Side-chain replacements in a nanobody directed at a bacterial DUF1330 domain-containing protein

The target, a DUF1330 domain-containing protein, has the sequence: MTSKAVYMIGDVDIKNIEEYKKYMEKVKPMIESYGGEYLIRGGEIDSLETNLWKPTRMVLVKFPNKKIAMEWYNSEEYKPYKNIRLDNATSNILMVEGL

The starting nanobody, numbered sequentially along its chain, is: QVQLVESGGGLVQPGGSLRLSCAASGFIFSGSVMNWYRQVPGQGLEWVTSITKLGTTGYADSVKGRFTVSRDNPKSTVSLQMNSLKPEDTGVYYCMAFDLARGLVQHWGQGTQVTVSS

Predicted complex (target, then binder):
């Protein structure tokens, strides 16, 4: 079965870096266990044209398919870490189908 | 004591099939995300497939359509059916359990050798 990969694209404006580090450390291995691969994790941004929004810290994760990615995102085990992110950052999180 | 024991490896000709099994004990198997990784000679550890608590699967591009992962929660086992094997699939295959119920820890098996050669 050849399902399309899905890309989780995040722009995360971190408010409390110490608390957010706890999120980053625990969530990375969880995402990887669901087959997620980090392609961008806070890399330097060259702002060529930013008329729609102004990104702050970009994250890009490739998942092997949408179903497994959404299962992770909606999991009870992720929920407390999602709450840490929501309490300590303002973010846009998107799932975008790849080619 | 947590144990993951892989079995089913061996020598097979290109185009052949093998079925790997991983027997788990000492943790809540149904509360884990199960994974297969492989160590290919001269390369790093490579993710092969995952199967979640709900049975959702994901596969590396290199194995899609050839490999099928399944789990049997009553028997605490995860299996990997490997078809249309290629020399590039040669390596040590490891079972890994990501234990969601107890501190998000990884449990690793000892590995089983798969050799695909003429």
């Amino acid at each position: 079965m050849t399902s399309k990969a899905v890309y989780m694209i995040g722009d995360v404006d971190i408010k409390n870096i110490e608390e957010y580090k706890k999120y980053m450390e625990k969530v990375k291995p969880m995402i990887e266990s669901y087959g997620g691969e980090y392609l961008i994790r806070g890399g330097e941004i060259d702002s060529l044209e930013t008329n729609l929004w102004k990104p702050t810290r970009m994250v890009l994760v490739k998942f092997p398919n949408k179903k497994i990615a959404m299962e992770w995102y909606n999991s009870e085990e992720y929920k407390p870490y999602k709450n840490i992110r929501l309490d300590n950052a303002t973010s846009n999180i998107l799932m975008v189908e790849g080619l | 004591q947590v144990q993951l024991v892989e079995s089913g490896g061996g020598l097979v000709q290109p185009g052949g099939s093998l079925r790997l099994s991983c027997a788990a004990s000492g943790f809540i198997f149904s509360g884990s995300v199960m994974n297969w990784y492989r160590q290919v000679p001269g390369q790093g550890l490579e993710w092969v497939t995952s199967i979640t608590k709900l049975g959702t699967t994901g596969y590396a591009d290199s194995v899609k359509g050839r490999f099928t992962v399944s789990r049997d929660n009553p028997k605490s086992t995860v299996s990997l059916q490997m078809n249309s094997l290629k020399p590039e699939d040669t390596g040590v295959y490891y079972c890994m359990a990501f234990d969601l119920a107890r501190g998000l820890v990884q449990h690793w098996g000892q590995g089983t050798q798969v050799t695909v050669s003429s």

All structures and binding outcomes described here are computational predictions, and none has been measured.

The replacement G55D, in CDR2, is predicted to stabilize the complex. Neither glycine nor aspartate makes a lasting contact with the target, although the nanobody's V33 now packs against target S33. Any benefit is presumably indirect, perhaps through the shape of the loop. This mutant becomes the template, the best design so far, on which new mutants are built and against which they are compared.

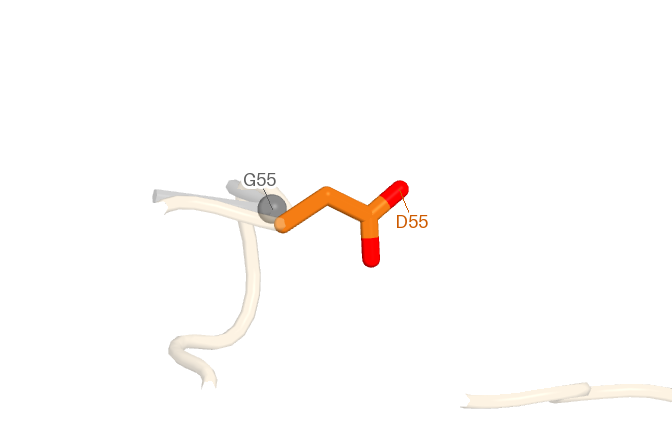
G55D, with no target residue near enough to draw; close-ups show old side chains in gray, new ones in orange and target residues in blue. Only one of the repeated predictions is pictured each time, with dashes for its possible hydrogen bonds; the description keeps to bonds found in a majority of the models.

With G58S in CDR2 and F98L in CDR3, predicted affinity is much lower, and no reliable binding mode emerges. In the template, G58 grazes target P64, N65 and I68, while F98 lies against helical P29, M30 and S33. Serine may crowd the first site, or leucine may underfill the second.

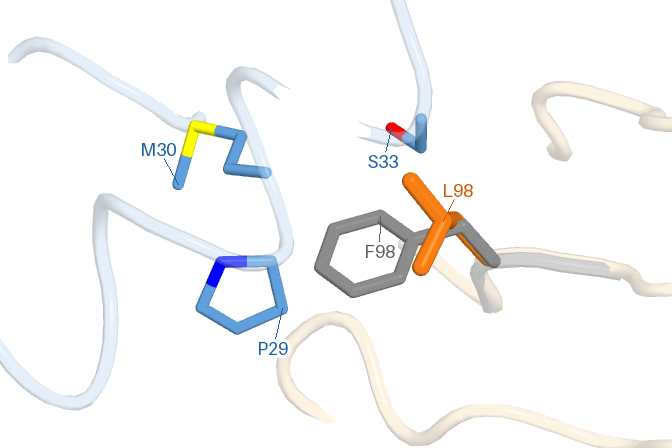
F98L overlaid on the template's pose, with target P29, M30 and S33.

The CDR3 mutant A101L is predicted to bind more tightly and becomes the template. Alanine makes no persistent contact, whereas leucine brushes target E77. The nanobody also gains a hydrogen bond from N35 to the backbone of target S33, and packing of L104 on target K26. These neighboring adjustments may matter more than leucine's own light contact.

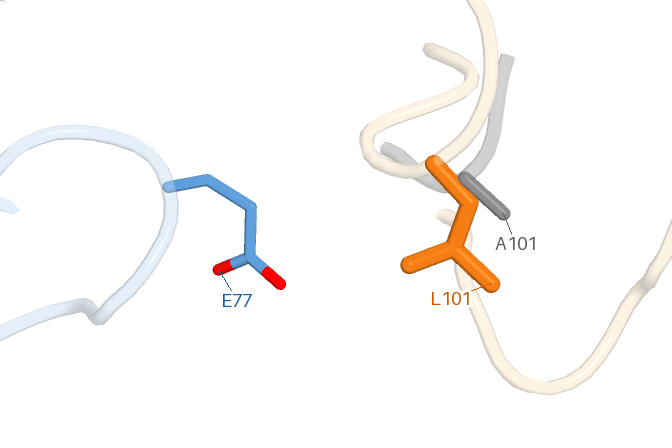
A101L beside target E77.

Combining S32A in CDR1 with Q106A in CDR3 leaves predicted affinity essentially unchanged, and the template is retained. Nanobody position 32 does not engage the target with either side chain, and Q106 gives up only a marginal contact with target P29.

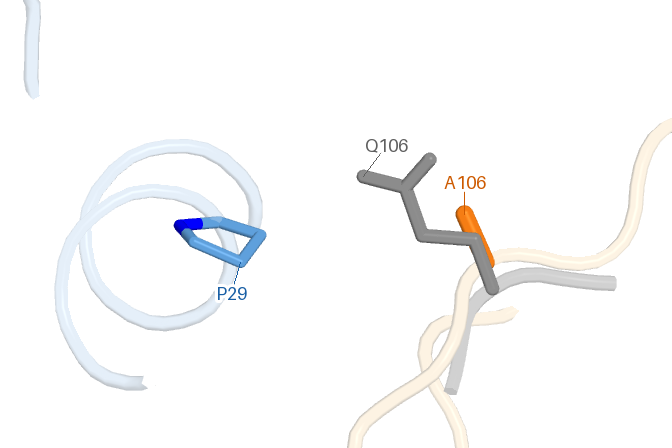
Q106A beside target P29.

T57Y, in CDR2, is likewise predicted to be neutral and is not adopted. Both residues hydrogen-bond to target N65 through their backbone, which probably explains why so different a side chain is tolerated.

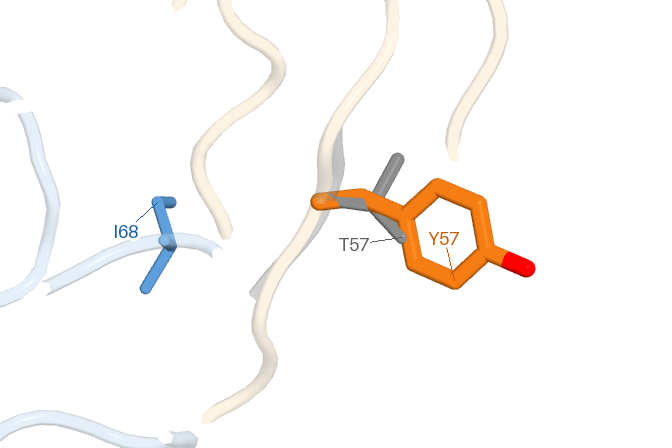
T57Y beside target I68.

The CDR2 replacement L54I is predicted to destabilize the complex severely. Leucine rests against target E71, but the isoleucine mutant cannot be placed on the target with confidence. Since the two residues are isomers, shape is the likely cause: isoleucine branches closer to the backbone and may strain the loop.

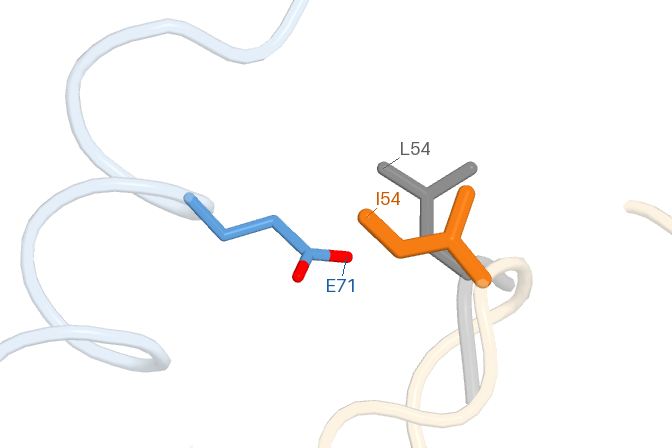
L54I overlaid on the template's pose, with target E71.

Predicted affinity decreases sharply with N35L, in CDR1. Leucine still packs on target S33 but cannot reproduce the asparagine's hydrogen bond to that residue's backbone. A new bond from nanobody K64 to the backbone of target P64 does not compensate. The site appears to need a polar partner as well as packing.

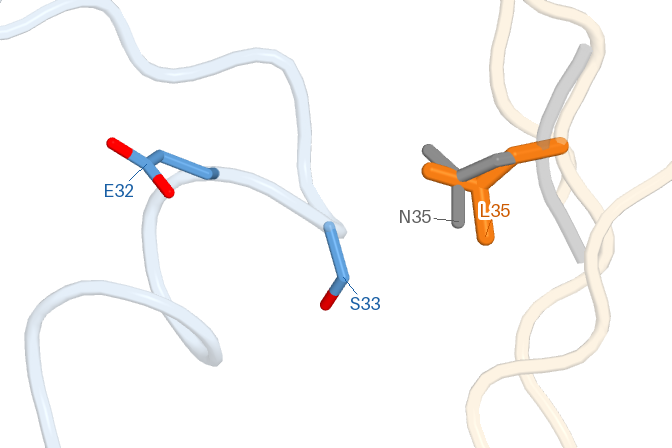
N35L beside target E32 and S33.

The CDR3 mutant L100V is predicted to bind about as well as the template, which is kept. Valine packs against target E77 just as leucine does, so a smaller aliphatic group seems sufficient.

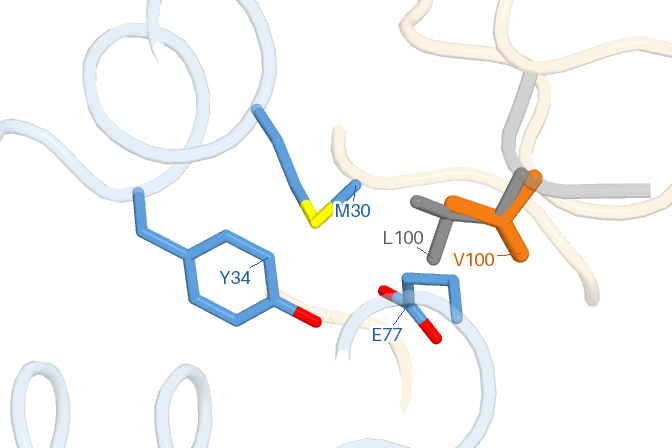
L100V beside target M30, Y34 and E77.

Together, L54K in CDR2 and V105P in CDR3 have little effect on predicted affinity and are not retained. Lysine preserves the packing on target E71, consistent with a preference for side chains unbranched near the backbone. Position 105 makes no stable contact as either residue, yet the surrounding contacts shift. Nanobody L100 moves from target E77 to K26, and L104 leaves target K26 and M30. Meanwhile, nanobody M96 meets target S33, and nanobody S50 bonds to the backbone of target G35. The gains and losses may cancel.

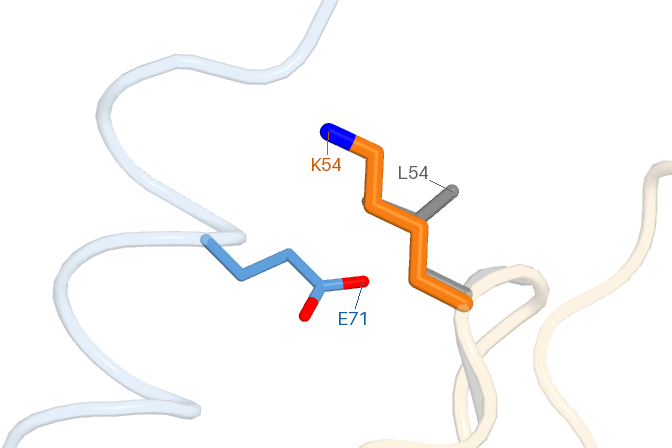
L54K beside target E71.

For L104Q, in CDR3, predicted affinity is again similar, so the template stands. Leucine packs on target K26, M30 and Y81, and glutamine keeps the latter two. Neither the K26 contact nor a strictly hydrophobic side chain seems essential.

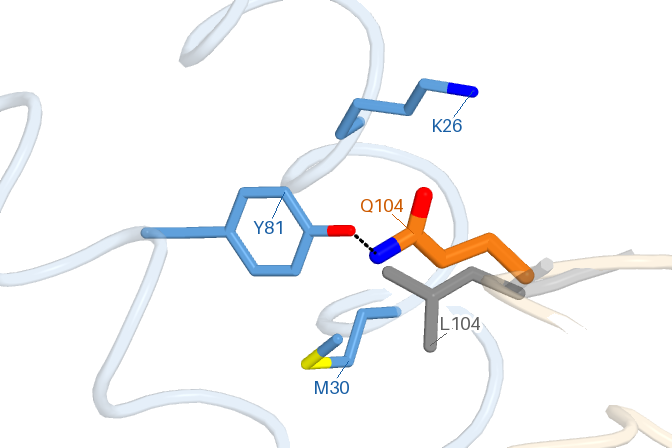
L104Q beside target K26, M30 and Y81.

The CDR2 mutant T52F is predicted to bind far more weakly and has no dependable modelled pose. Threonine nestles among target Y34, I68 and E71 and hydrogen-bonds to E71. Phenylalanine lacks the hydroxyl and is probably too large for this space between two helices.

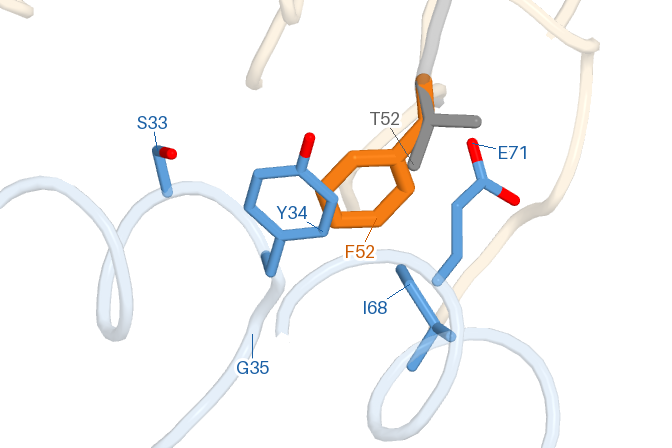
T52F overlaid on the template's pose, with target S33, Y34, G35, I68 and E71.

S50Y, also in CDR2, is predicted to destabilize the complex greatly, leaving its arrangement uncertain. Serine bonds to the backbone of target S33 and packs against target Y34. Tyrosine retains a hydroxyl but carries it at the end of a bulky ring, which is unlikely to fit where the chains approach so closely.

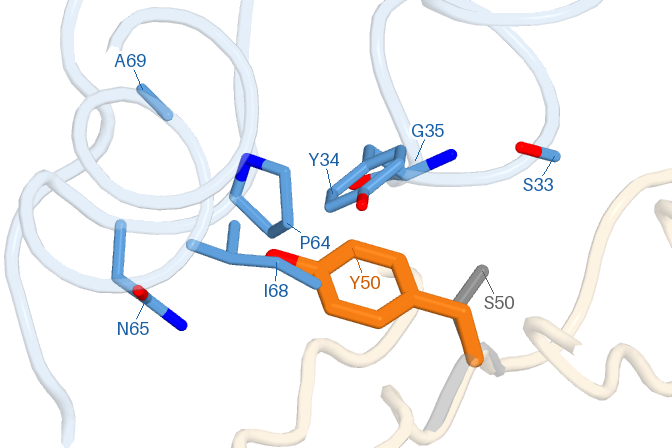
S50Y overlaid on the template's pose, with target S33, Y34, G35, P64, N65, I68 and A69.

Pairing S32A with V105P produces no appreciable change in predicted affinity, and the pair is set aside. Neither position engages the target before or after, but CDR3 again rearranges its contacts. Its M96, L100 and L101 gain packing on target S33, Y81 and E76, respectively, while L100 loses target E77 and L104 loses target K26 and M30. Proline, common to both rearranged mutants, is the likely cause.

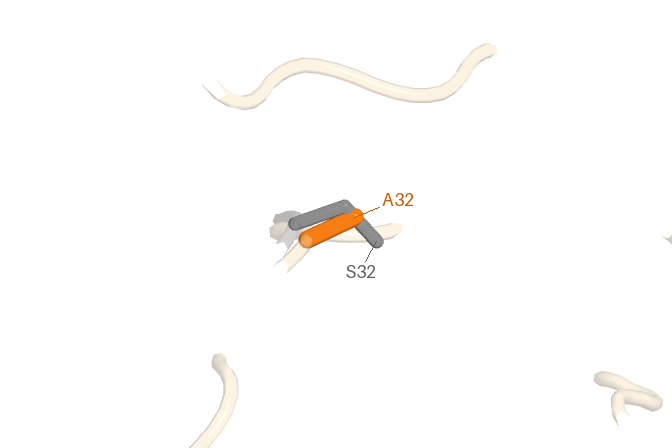
S32A, with no target residue near enough to draw.

The CDR3 double mutant F98Y/L104G is predicted to bind comparably to the template and does not displace it. Tyrosine maintains the aromatic packing on target P29, M30 and S33, whereas glycine forfeits the contacts with target K26, M30 and Y81. Those contacts appear dispensable, unless tyrosine offsets their loss.

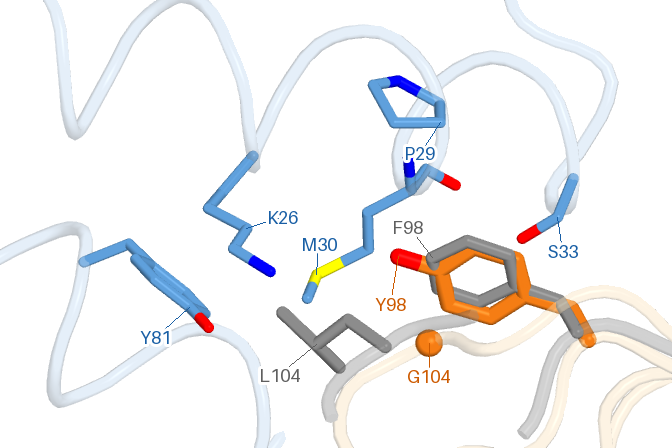
F98Y and L104G beside target K26, P29, M30, S33 and Y81.

With V33Q in CDR1 and F98I in CDR3, predicted affinity decreases steeply and no credible pose is found. In the template, the nanobody's valine packs on target S33 and Y34, and its phenylalanine covers target P29, M30 and S33. A longer, polar residue at the first site or loss of the ring at the second could be responsible. Both mutants lacking an aromatic residue at 98 fare badly, but each carries another replacement.

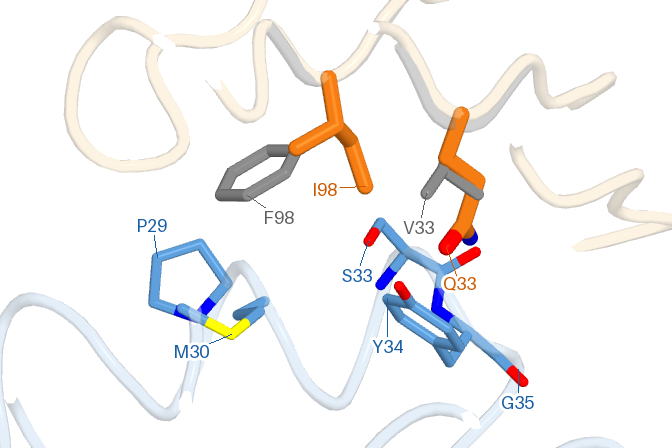
V33Q and F98I overlaid on the template's pose, with target P29, M30, S33, Y34 and G35.

When L104G and V105P are combined in CDR3, predicted affinity increases, and this mutant becomes the template. Neither new residue holds a contact with the target, and the leucine's packing on target K26, M30 and Y81 is lost. Instead, nanobody Q106 bonds to the backbone of target P29, nanobody S50 bonds to that of target G35, and nanobody M96 packs on target S33. Flexible glycine followed by rigid proline may favor a turn that positions Q106. Each replacement is predicted to be neutral with other partners, so the gain is best assigned to the pair.

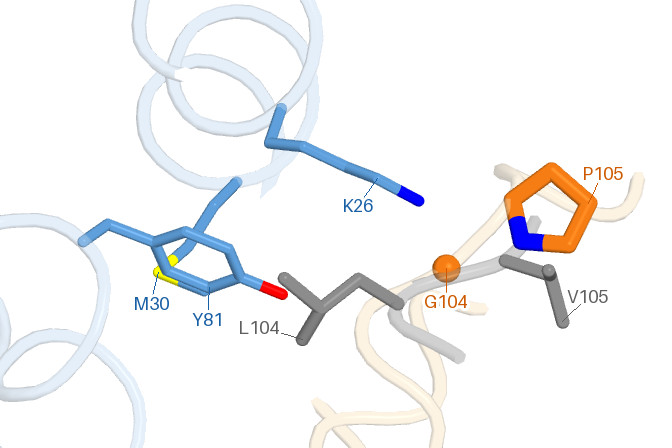
L104G and V105P beside target K26, M30 and Y81.

The CDR2 replacement T52D gives a much lower predicted affinity and no well-defined complex. It removes the threonine that packs among target Y34, I68 and E71 and bonds to E71. Aspartate is similar in size, but its negative charge probably repels the glutamate. Taken with T52F, this suggests that the site needs a small, neutral hydrogen-bond donor.

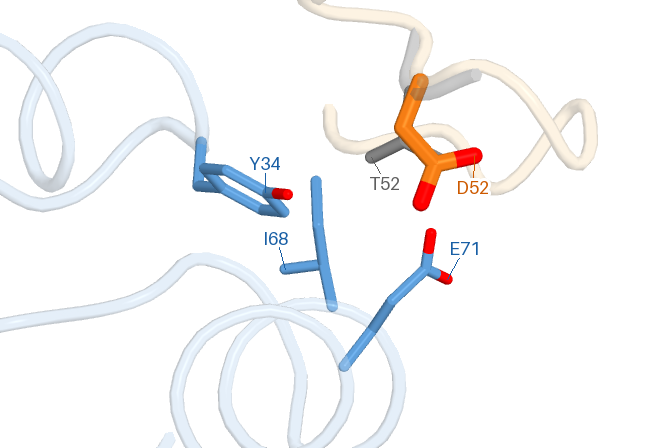
T52D overlaid on the template's pose, with target Y34, I68 and E71.

The CDR3 mutant L100F is predicted to bind much more weakly. Phenylalanine keeps leucine's contact with target E77 and adds target M30 and Y34, but nanobody Q106 loses its hydrogen bonds to target E32 and the backbone of target P29. The ring may displace the loop, a cost that the smaller valine apparently avoids in the earlier template.

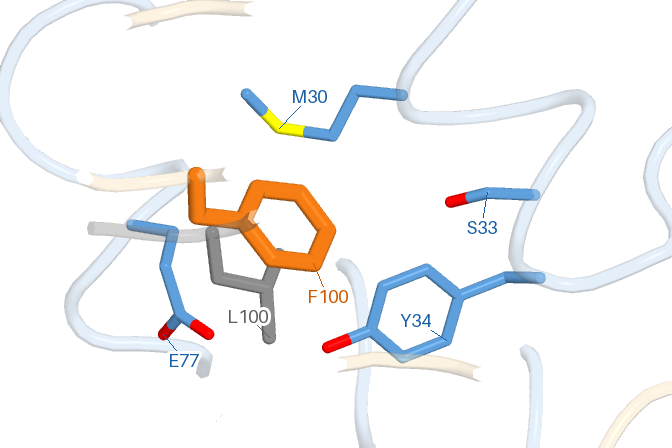
L100F beside target M30, S33, Y34 and E77.

The best design overall carries G55D, A101L, L104G and V105P. Its interface is modelled with confidence, and its predicted affinity is much higher than that of the starting nanobody.

Its sequence is: QVQLVESGGGLVQPGGSLRLSCAASGFIFSGSVMNWYRQVPGQGLEWVTSITKLDTTGYADSVKGRFTVSRDNPKSTVSLQMNSLKPEDTGVYYCMAFDLLRGGPQHWGQGTQVTVSS

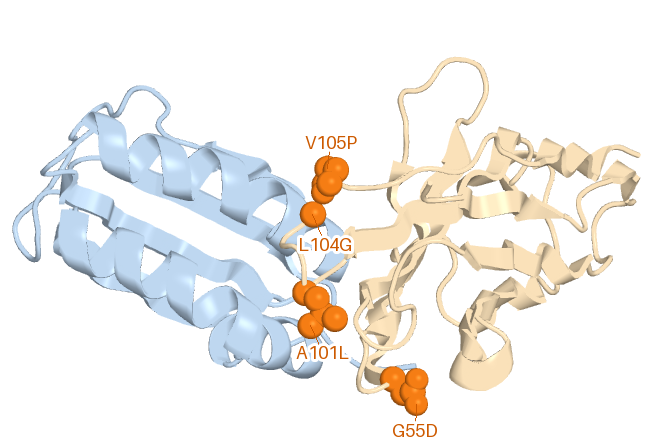
The final complex, with the target in pale blue, the nanobody in pale orange and side chains that differ from the start as orange spheres.

The predictions favor a binder that fits closely around target P29 to G35 and against target I68 and E71. On the nanobody, this calls for a hydrogen-bonding asparagine at 35, a small serine at 50 and a neutral threonine at 52. Compact V33 and an aromatic ring at 98 also appear suitable, although neither is tested alone. The modelled interface further includes nanobody W47 on target G35 and P64, a bond from nanobody T56 to target E71, and salt bridges from nanobody K53 and D61 to target E77 and K62, respectively; none of these is varied.

Around this core, the predictions favor a modest aliphatic residue at nanobody position 100, leucine or lysine at 54, and replacements that seem to act through loop shape: D55, L101 and the G104/P105 pair, with Q106 available to bond to the target. Positions 32 and 57 appear tolerant. The predictions disfavor bulky rings at 50, 52 and 100, negative charge at 52, branching near the backbone at 54, and a nonpolar side chain at 35.